The target is the hydrogenase maturation factor HypA from a Bacteroidota bacterium.

Target sequence: MYLILHLKQQHMHELSIAINIVEIVEDHAGGPDGSAVTEVELDIGQNSGVVLEALQFALEEAVKSSVMAAARIKINDIPAICKCLSCAHEFVPEDIITPCPKCGHLYSDNIQGGEMKIKAIRF

Starting minibinder sequence: GKTFPLPPRELSLEQIKKLNRQLARRFSPRVRELVEEAINAPIEDLERIYREIERQLEREGKPRAKIQLAFVGVLVAALIRDRLAAQ

Folding the sequences together gives this model.
């Protein structure tokens, strides 16, 4: 079929997030007085599936025609933390599969790093 | 204050077109022409136009060419899906 359908999936997420951010900020911008948005603060986890460079690139363009055009964007990069399914040890994953450093078990739960939210909109 | 979740969601073709036209403002006039050509192209031309965009971005050698091509790829994939759904 079309090879491009298999290749493009990596960055659909970042495009949708950038559009969603602008839409949410516009829905909450200033109300009747039209106050300028000065800063938007984001929490983006390392285990969220988001490539920060791609998100930043998409945002730089998406904000230009919006109420965010002059706003500072602050991104909090939240570390990934896993919890071993065998011994409950908490650790930072290094790869897609990171054996528990305490017991060697291969599987863990992601307990931090899934964050994907607007933390604050400032005027 | 109030926080706002950003769950993944499907984008409409029109949202993807809009963002790609905005991203294309950073592109050369030739890449912008190719993106508009793709938007208006029949399904059989879309992969060829994508490859032309790829070659043109490689010739230009700009720092973010790989990310730019990836977002053009999202547009072209959405166009292919749209054309298939119309069949």
């Amino acid at each position: 079929m079309y090879l491009i359908l298999h290749l493009k999936q990596q960055h659909m997420h970042e495009l949708s997030i950038a559009i969603n951010i602008v839409e949410i900020v516009e829905d909450h911008a200033g109300g009747p007085d039209g106050s300028a948005v000065t800063e938007v603060e984001l929490d983006i986890g390392q285990n969220s599936g988001v490539v920060l460079e791609a998100l930043q690139f998409a945002l730089e363009e998406a904000v230009k025609s919006s109420v965010m055009a002059a706003a500072r964007i602050k991104i909090n990069d939240i570390p990934a933390i896993c919890k071993c399914l065998s011994c409950a040890h908490e650790f930072v994953p290094e790869d897609i599969i990171t054996p528990c450093p305490k017991c060697g078990h291969l599987y863990s739960d992601n307990i931090q790093g899934g964050e994907m939210k607007i933390k604050a909109i400032r005027f | 204050g109030k926080t706002f979740p950003l769950p993944p969601r499907e984008l409409s073709l029109e949202q993807i077109k809009k963002l790609n036209r905005q991203l294309a403002r950073r592109f050369s006039p030739r890449v912008r022409e190719l993106v508009e050509e793709a938007i208006n192209a029949p399904i059989e031309d879309l992969e060829r136009i994508y490859r032309e965009i790829e070659r043109q971005l490689e010739r230009e050698g700009k720092p973010r060419a790989k990310i730019q091509l990836a977002f053009v790829g999202v547009l072209v994939a959405a166009l292919i899906r749209d054309r298939l759904a119309a069949q």

All structures and changes in binding described here are computed predictions, not experimental observations.

## Valine at position 67

Is the I67V variant at least as good as the starting design? No, it is predicted to fall short. The binder's Ile67, in helix 4, rests against the target's Glu53 and Phe57. Valine is one carbon smaller and may fill that space less well, but the variant cannot be placed reliably on the target, so its contacts are unknown.

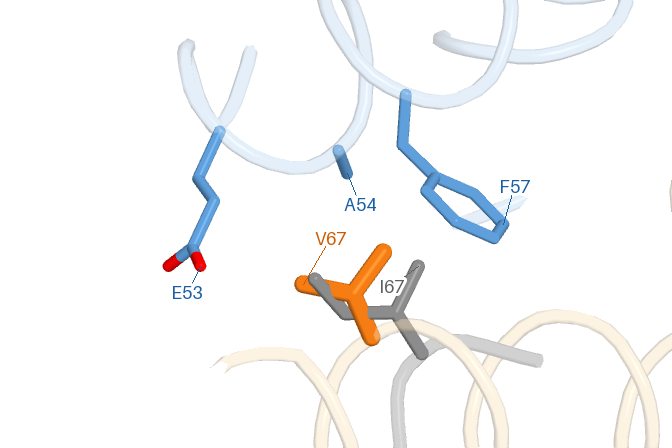
I67V beside the target's Glu53, Ala54 and Phe57, with the old side chain gray, the new one orange and target residues blue. These views use one predicted model apiece and draw its polar contacts as dashes; the text follows the consensus of the predictions, so the two can differ.

## Threonine at position 67

Does I67T cost us anything in binding? Yes, predicted binding drops, and the starting design stays. Again the modelled complex is too uncertain to read. Threonine and valine are both shorter than isoleucine, which suggests that reach toward the target's Phe57 matters.

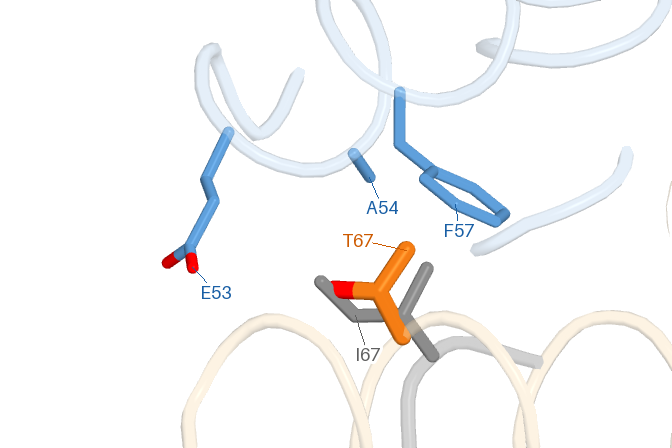
I67T with the target's Glu53, Ala54 and Phe57.

## Glutamate at position 3

How would T3E change the binder's engagement with the target? It greatly strengthens predicted engagement. Thr3, in the binder's opening loop, touches the target's Lys119. Glu3 forms salt bridges with both Lys117 and Lys119, so matching this strand's positive charge probably explains the gain. This variant becomes the best design so far.

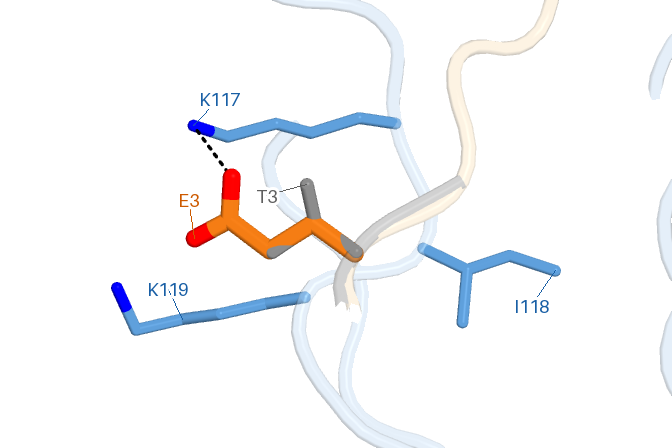
T3E with the target's Lys117, Ile118 and Lys119.

## Phenylalanine at position 22

Would passing over Q22F mean missing a better binder? No, predicted binding declines sharply. In the best design so far, Gln22 of helix 1 hydrogen-bonds to the backbone of the target's Glu61. Phenylalanine cannot make that bond and may crowd the site, though there is no dependable structure of the variant complex to confirm this.

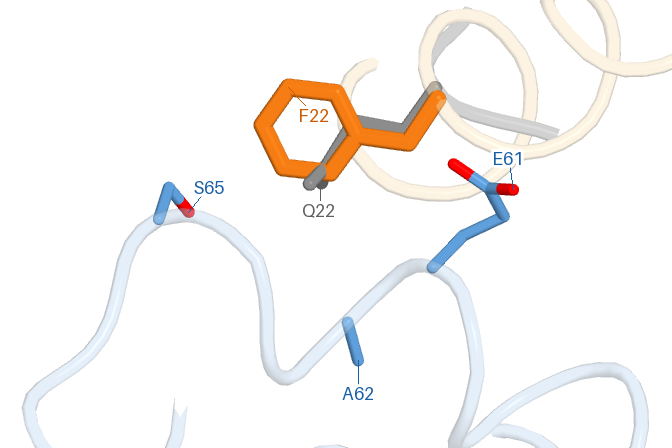
Q22F with the target's Glu61, Ala62 and Ser65.

## Positions 11 and 64

Would L11E/R64M count as affinity maturation? No, it severely erodes predicted affinity. The binder's Leu11 nestles among the target's Met12, Leu15, Ser16 and Ile19, while its Arg64 lies against the target's Phe57 and pairs with Glu60. The variant's placement is uncertain. Putting a charge in a greasy patch, removing a salt bridge, or both could be responsible.

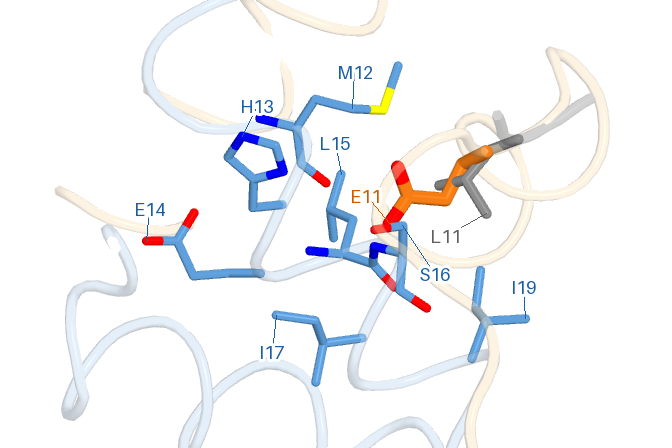
L11E laid onto the earlier design's pose, near the target's Met12, Leu15, Ser16 and Ile19.

## Positions 7 and 51

Does P7E/R51A measure up to the best design so far? Yes, and it is predicted to surpass it. The binder's Pro7 only grazes the target's Asn20, whereas Glu7 makes a backbone hydrogen bond to it, perhaps because replacing proline frees the loop's backbone. In helix 3, Ala51 gives up Arg51's faint contact with the target's Leu3, and the binder's nearby Glu47 gains hydrogen bonds to the backbone of Leu3 and Ile4. Either mutation could be the cause, and both are carried forward.

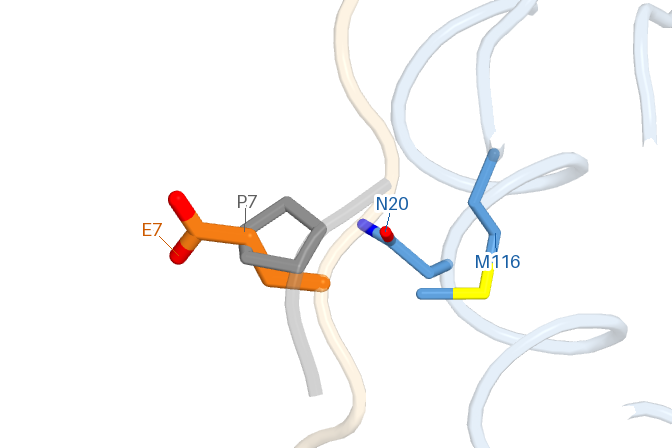
P7E with the target's Asn20 and Met116.

## Positions 5 and 68

Does P5E/Q68F sacrifice any binding? No, it gains predicted binding. The binder's loop position 5 only skims the target as either proline or glutamate. In helix 4, Phe68 settles against the target's Phe57, which Gln68 hardly reaches. Aromatic packing is a plausible reason, although neither mutation is tested alone. Both join the best design so far.

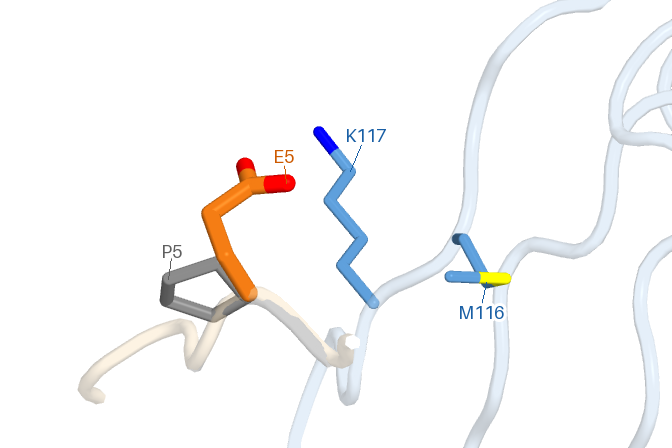
P5E with the target's Met116 and Lys117.

## Positions 22 and 81

What does Q22E/R81D do to engagement? It leaves modelled engagement about the same and is not adopted. The binder's Glu22 loses glutamine's hydrogen bond and puts a negative charge beside the target's Glu61. In helix 4, Asp81 trades arginine's contact with the target's Leu5 for a salt bridge to Lys8. The two effects may cancel.

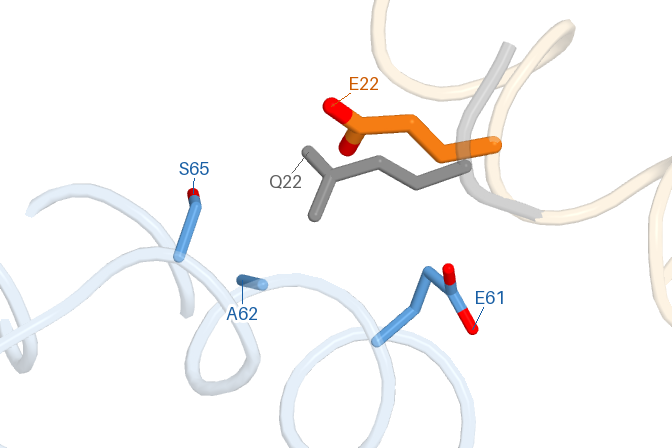
Q22E with the target's Glu61, Ala62 and Ser65.

## Isoleucine at position 47

If we left E47I off the panel, would we miss a better binder? No, binding is expected to decline. The binder's Glu47 leans on the target's Tyr2 and Ile4 and hydrogen-bonds to the backbone of Leu3 and Ile4. Isoleucine merely brushes Ile4, and its lack of a hydrogen-bonding side chain probably loosens this end of the interface.

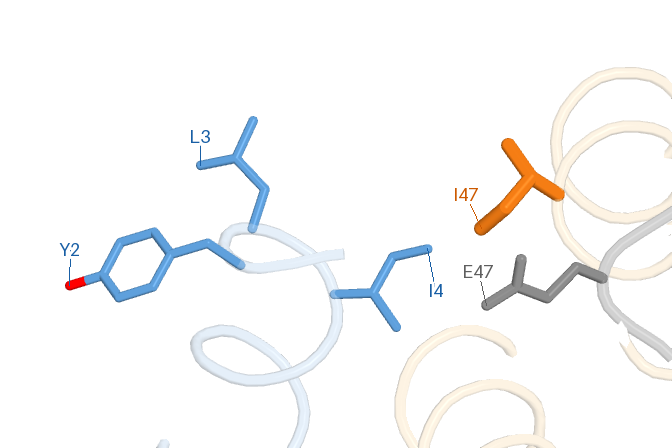
E47I with the target's Tyr2, Leu3 and Ile4.

## Positions 9 and 19

Is R9Y/L19Y an affinity-maturing change? No, it erodes predicted affinity. In the binder's loop, Tyr9 keeps a backbone hydrogen bond to the target's Ser16 but loses arginine's salt bridge to Glu23. In helix 1, Tyr19 retains leucine's contacts with the target's Ile19 and Ala62 but loses Leu15 and Glu61. The ring may fit poorly there, though the two effects cannot be separated.

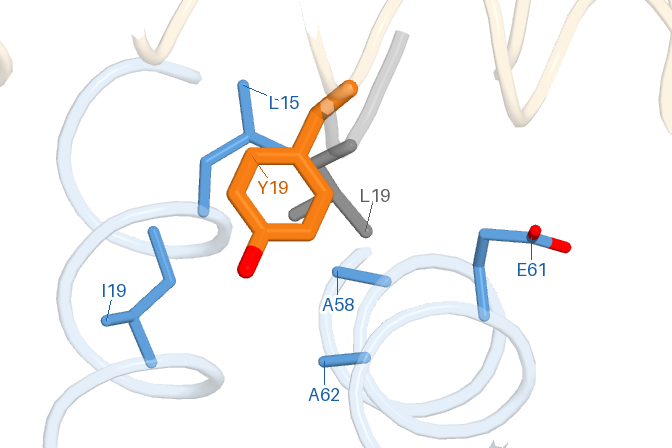
L19Y with the target's Leu15, Ile19, Ala58, Glu61 and Ala62.

## Positions 7 and 23

Does E7Y/L23M clear the bar set by the best design so far? It is predicted to roughly match that design, without replacing it. The binder's Tyr7 preserves the bond to the target's Asn20, as expected for a backbone interaction. In helix 1, Met23 keeps leucine's contacts with the target's Phe57 and Glu61 and adds Ala58, so a flexible hydrophobic substitute seems acceptable.

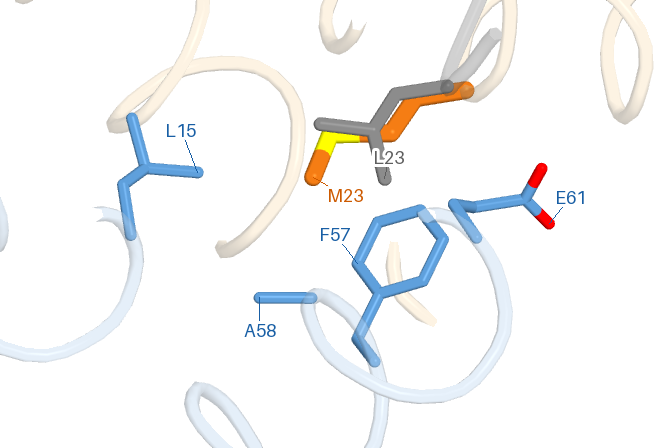
L23M with the target's Leu15, Phe57, Ala58 and Glu61.

## Histidine at position 9

Is there a binding cost to R9H? No, computed binding holds, and the best design so far is unchanged. The binder's His9 gives up the salt bridge to the target's Glu23, keeps the backbone bond to Ser16 and gains contact with Asn20. That salt bridge appears dispensable, or the new contact makes up for it.

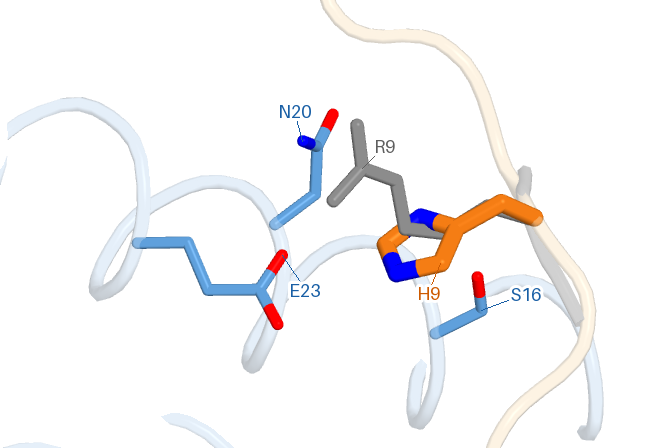
R9H with the target's Ser16, Asn20 and Glu23.

## Positions 3 and 47

How does E3D/E47L affect engagement? It weakens it in the prediction. The binder's shorter Asp3 still pairs with the target's Lys117 but no longer touches Lys119. Its Leu47 contacts the target's Ile4 but loses Tyr2 and the backbone hydrogen bonds. This echoes E47I, although the shorter acid may contribute too.

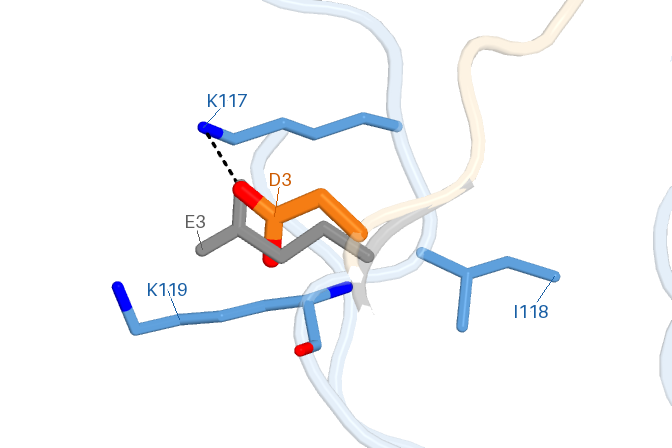
E3D with the target's Lys117, Ile118 and Lys119.

## Positions 4 and 67

Would skipping F4Q/I67A mean overlooking a better binder? No, predicted binding falls steeply. The binder's Phe4 sits among the target's Ile24, His28, Ile118 and Ile121. Gln4 keeps the backbone hydrogen bond with Ile118, but packs against only Ile24. The binder's Ala67 also loses contact with the target's Glu53. Both mutations remove hydrophobic bulk, a likely source of the decline.

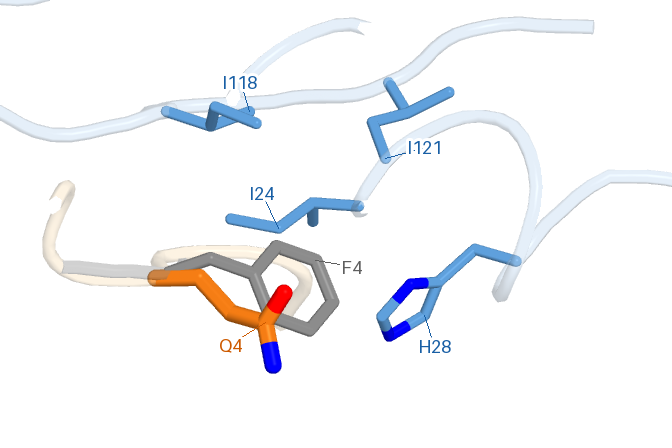
F4Q with the target's Ile24, His28, Ile118 and Ile121.

## Positions 7 and 9

Does E7Y/R9V mature affinity? No, predicted affinity stays about flat, and the variant is set aside. Both loop positions keep their backbone bonds, to the target's Asn20 and Ser16 respectively. The binder's Val9 lies against those same residues, in place of arginine's salt bridge to the target's Glu23. Backbone seems to matter more here than side-chain charge.

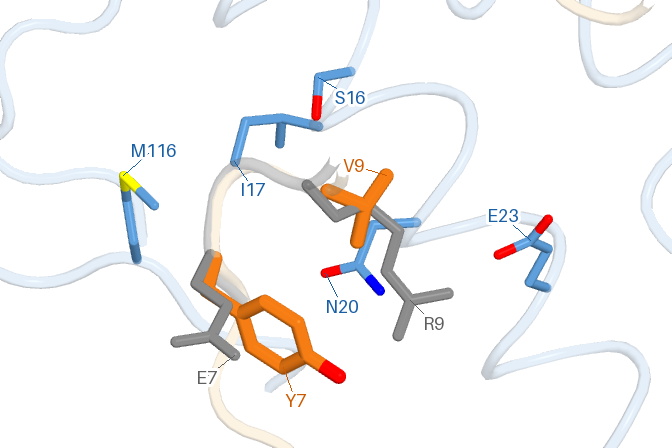
E7Y/R9V with the target's Ser16, Asn20, Glu23 and Met116.

## Positions 64 and 76

Is R64G/V76I at least equal to the best design so far? No, it is predicted to fall far short. The binder's Arg64 bridges to the target's Glu53 and Glu60 and rests on Phe57, while glycine leaves only a glancing contact with that ring. In helix 4, Ile76 touches the target's Ile4 just as valine does. Losing arginine is the likelier cause, though it is not isolated.

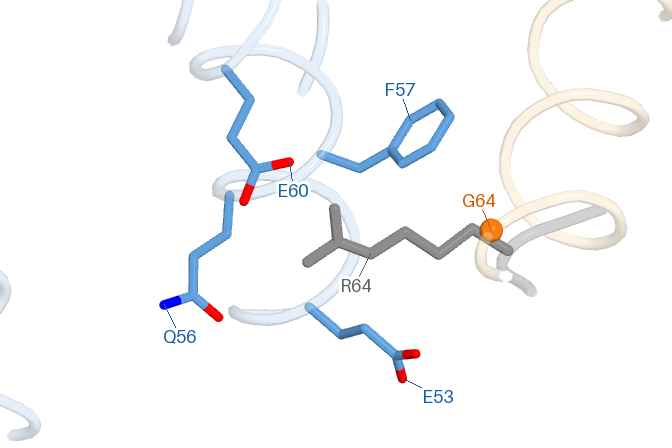
R64G with the target's Glu53, Gln56, Phe57 and Glu60.

## Positions 23 and 80

Do we give up any binding with L23R/I80M? Yes, the predicted loss is large. The binder's Leu23 meets the target's Phe57 and Glu61, and its Ile80, in helix 4, meets the target's Tyr2 and Leu5. No trustworthy arrangement emerges for the variant. Since methionine seems tolerated at position 23, arginine's charge or size may be the problem, but I80M could share the blame.

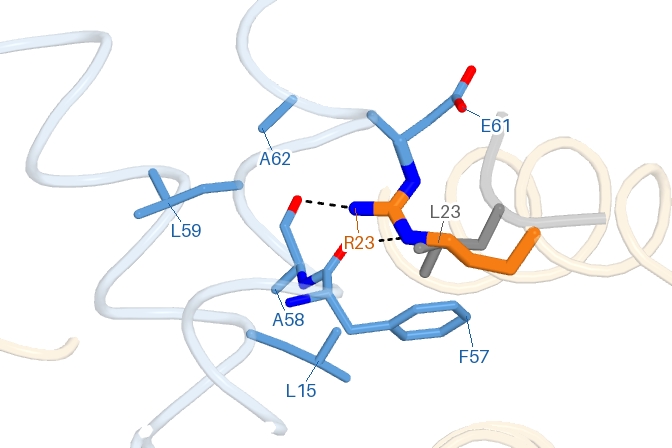
L23R with the target's Leu15, Phe57, Ala58 and Glu61.

## Leucine at position 43

How would I43L alter engagement? Predicted engagement is essentially unchanged, so isoleucine stays. Either side chain at this helix 3 position touches the target's Tyr2, suggesting that the contact is insensitive to where the chain branches.

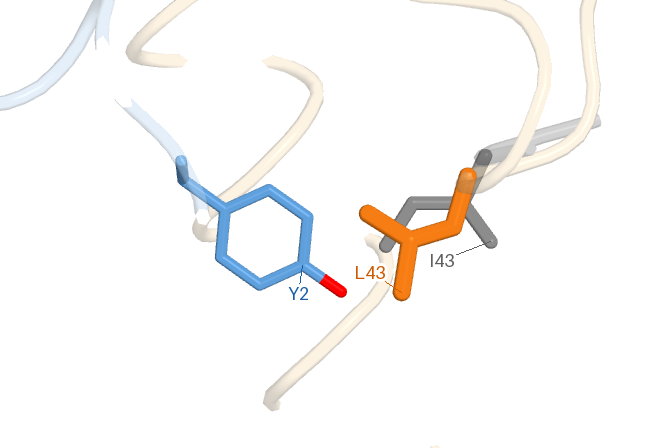
I43L with the target's Tyr2.

## Positions 45 and 50

Would a panel without D45E/Y50F be missing a better binder? No, modelled binding declines greatly. In the binder's helix 3, position 45 has no lasting target contact before or after. Tyr50 lies against the target's Ile4 and Lys8, whereas Phe50 holds neither, and the binder's Ile43 and Ile80 both lose the target's Tyr2. The tyrosine hydroxyl may help seat this region, but the contacts do not show how, and D45E cannot be excluded.

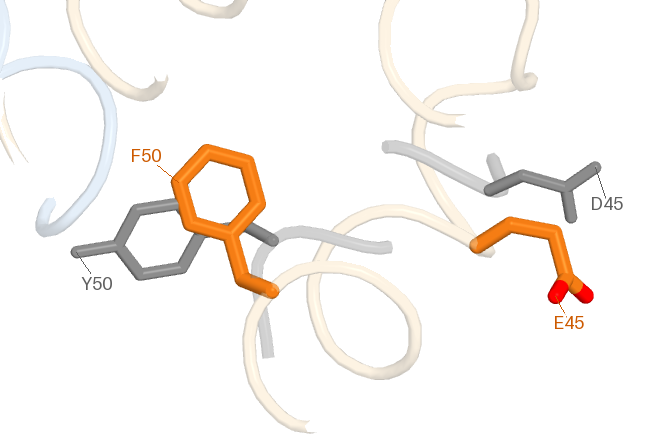
D45E/Y50F with the old binder laid onto the new pose and no target residue close enough to be drawn.

## The resulting design

The best design overall is T3E/P5E/P7E/R51A/Q68F. It is predicted to bind far better than the start, with a confidently modelled interface.

Final sequence: GKEFELEPRELSLEQIKKLNRQLARRFSPRVRELVEEAINAPIEDLERIYAEIERQLEREGKPRAKIFLAFVGVLVAALIRDRLAAQ

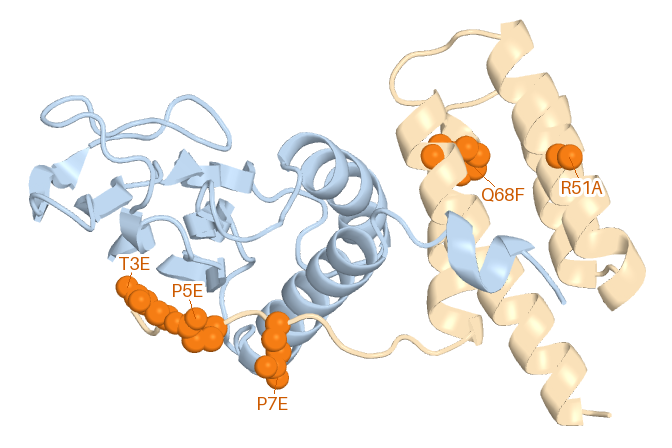
The whole final complex, with the target pale blue, the binder pale orange and side chains that differ from the start as orange spheres.

## What HypA wants from a binder

In the binder's opening loop, the predictions favor glutamate at position 3, facing the target's Lys117 and Lys119. This is the only gain traced to a single mutation. They also favor hydrophobic side chains at Phe4 and Leu11, while the backbones of Phe4 and Leu6 pair with the target's strand. Binder positions 7 and 9 bond through their backbones and accept varied side chains.

Around the target's Phe57 and Leu15, the predictions favor a hydrophobic cluster from the binder: Leu19, leucine or methionine at 23, Ile67 and Phe68, along with the unvaried Phe71. At its rim, the binder's Arg64 complements the target's glutamates, and its Gln22 supplies a hydrogen bond. Near the target's N-terminus, the favored binder residues are Glu47, which bonds to the target's backbone, and Tyr50.

The predictions argue against shrinking Ile67, putting phenylalanine at 22 or making position 47 hydrophobic. With less certainty, because the mutations come in pairs, they also discourage charge at 11 or 23, glutamine at 4, tyrosine at 19, and the loss of Arg64 or Tyr50.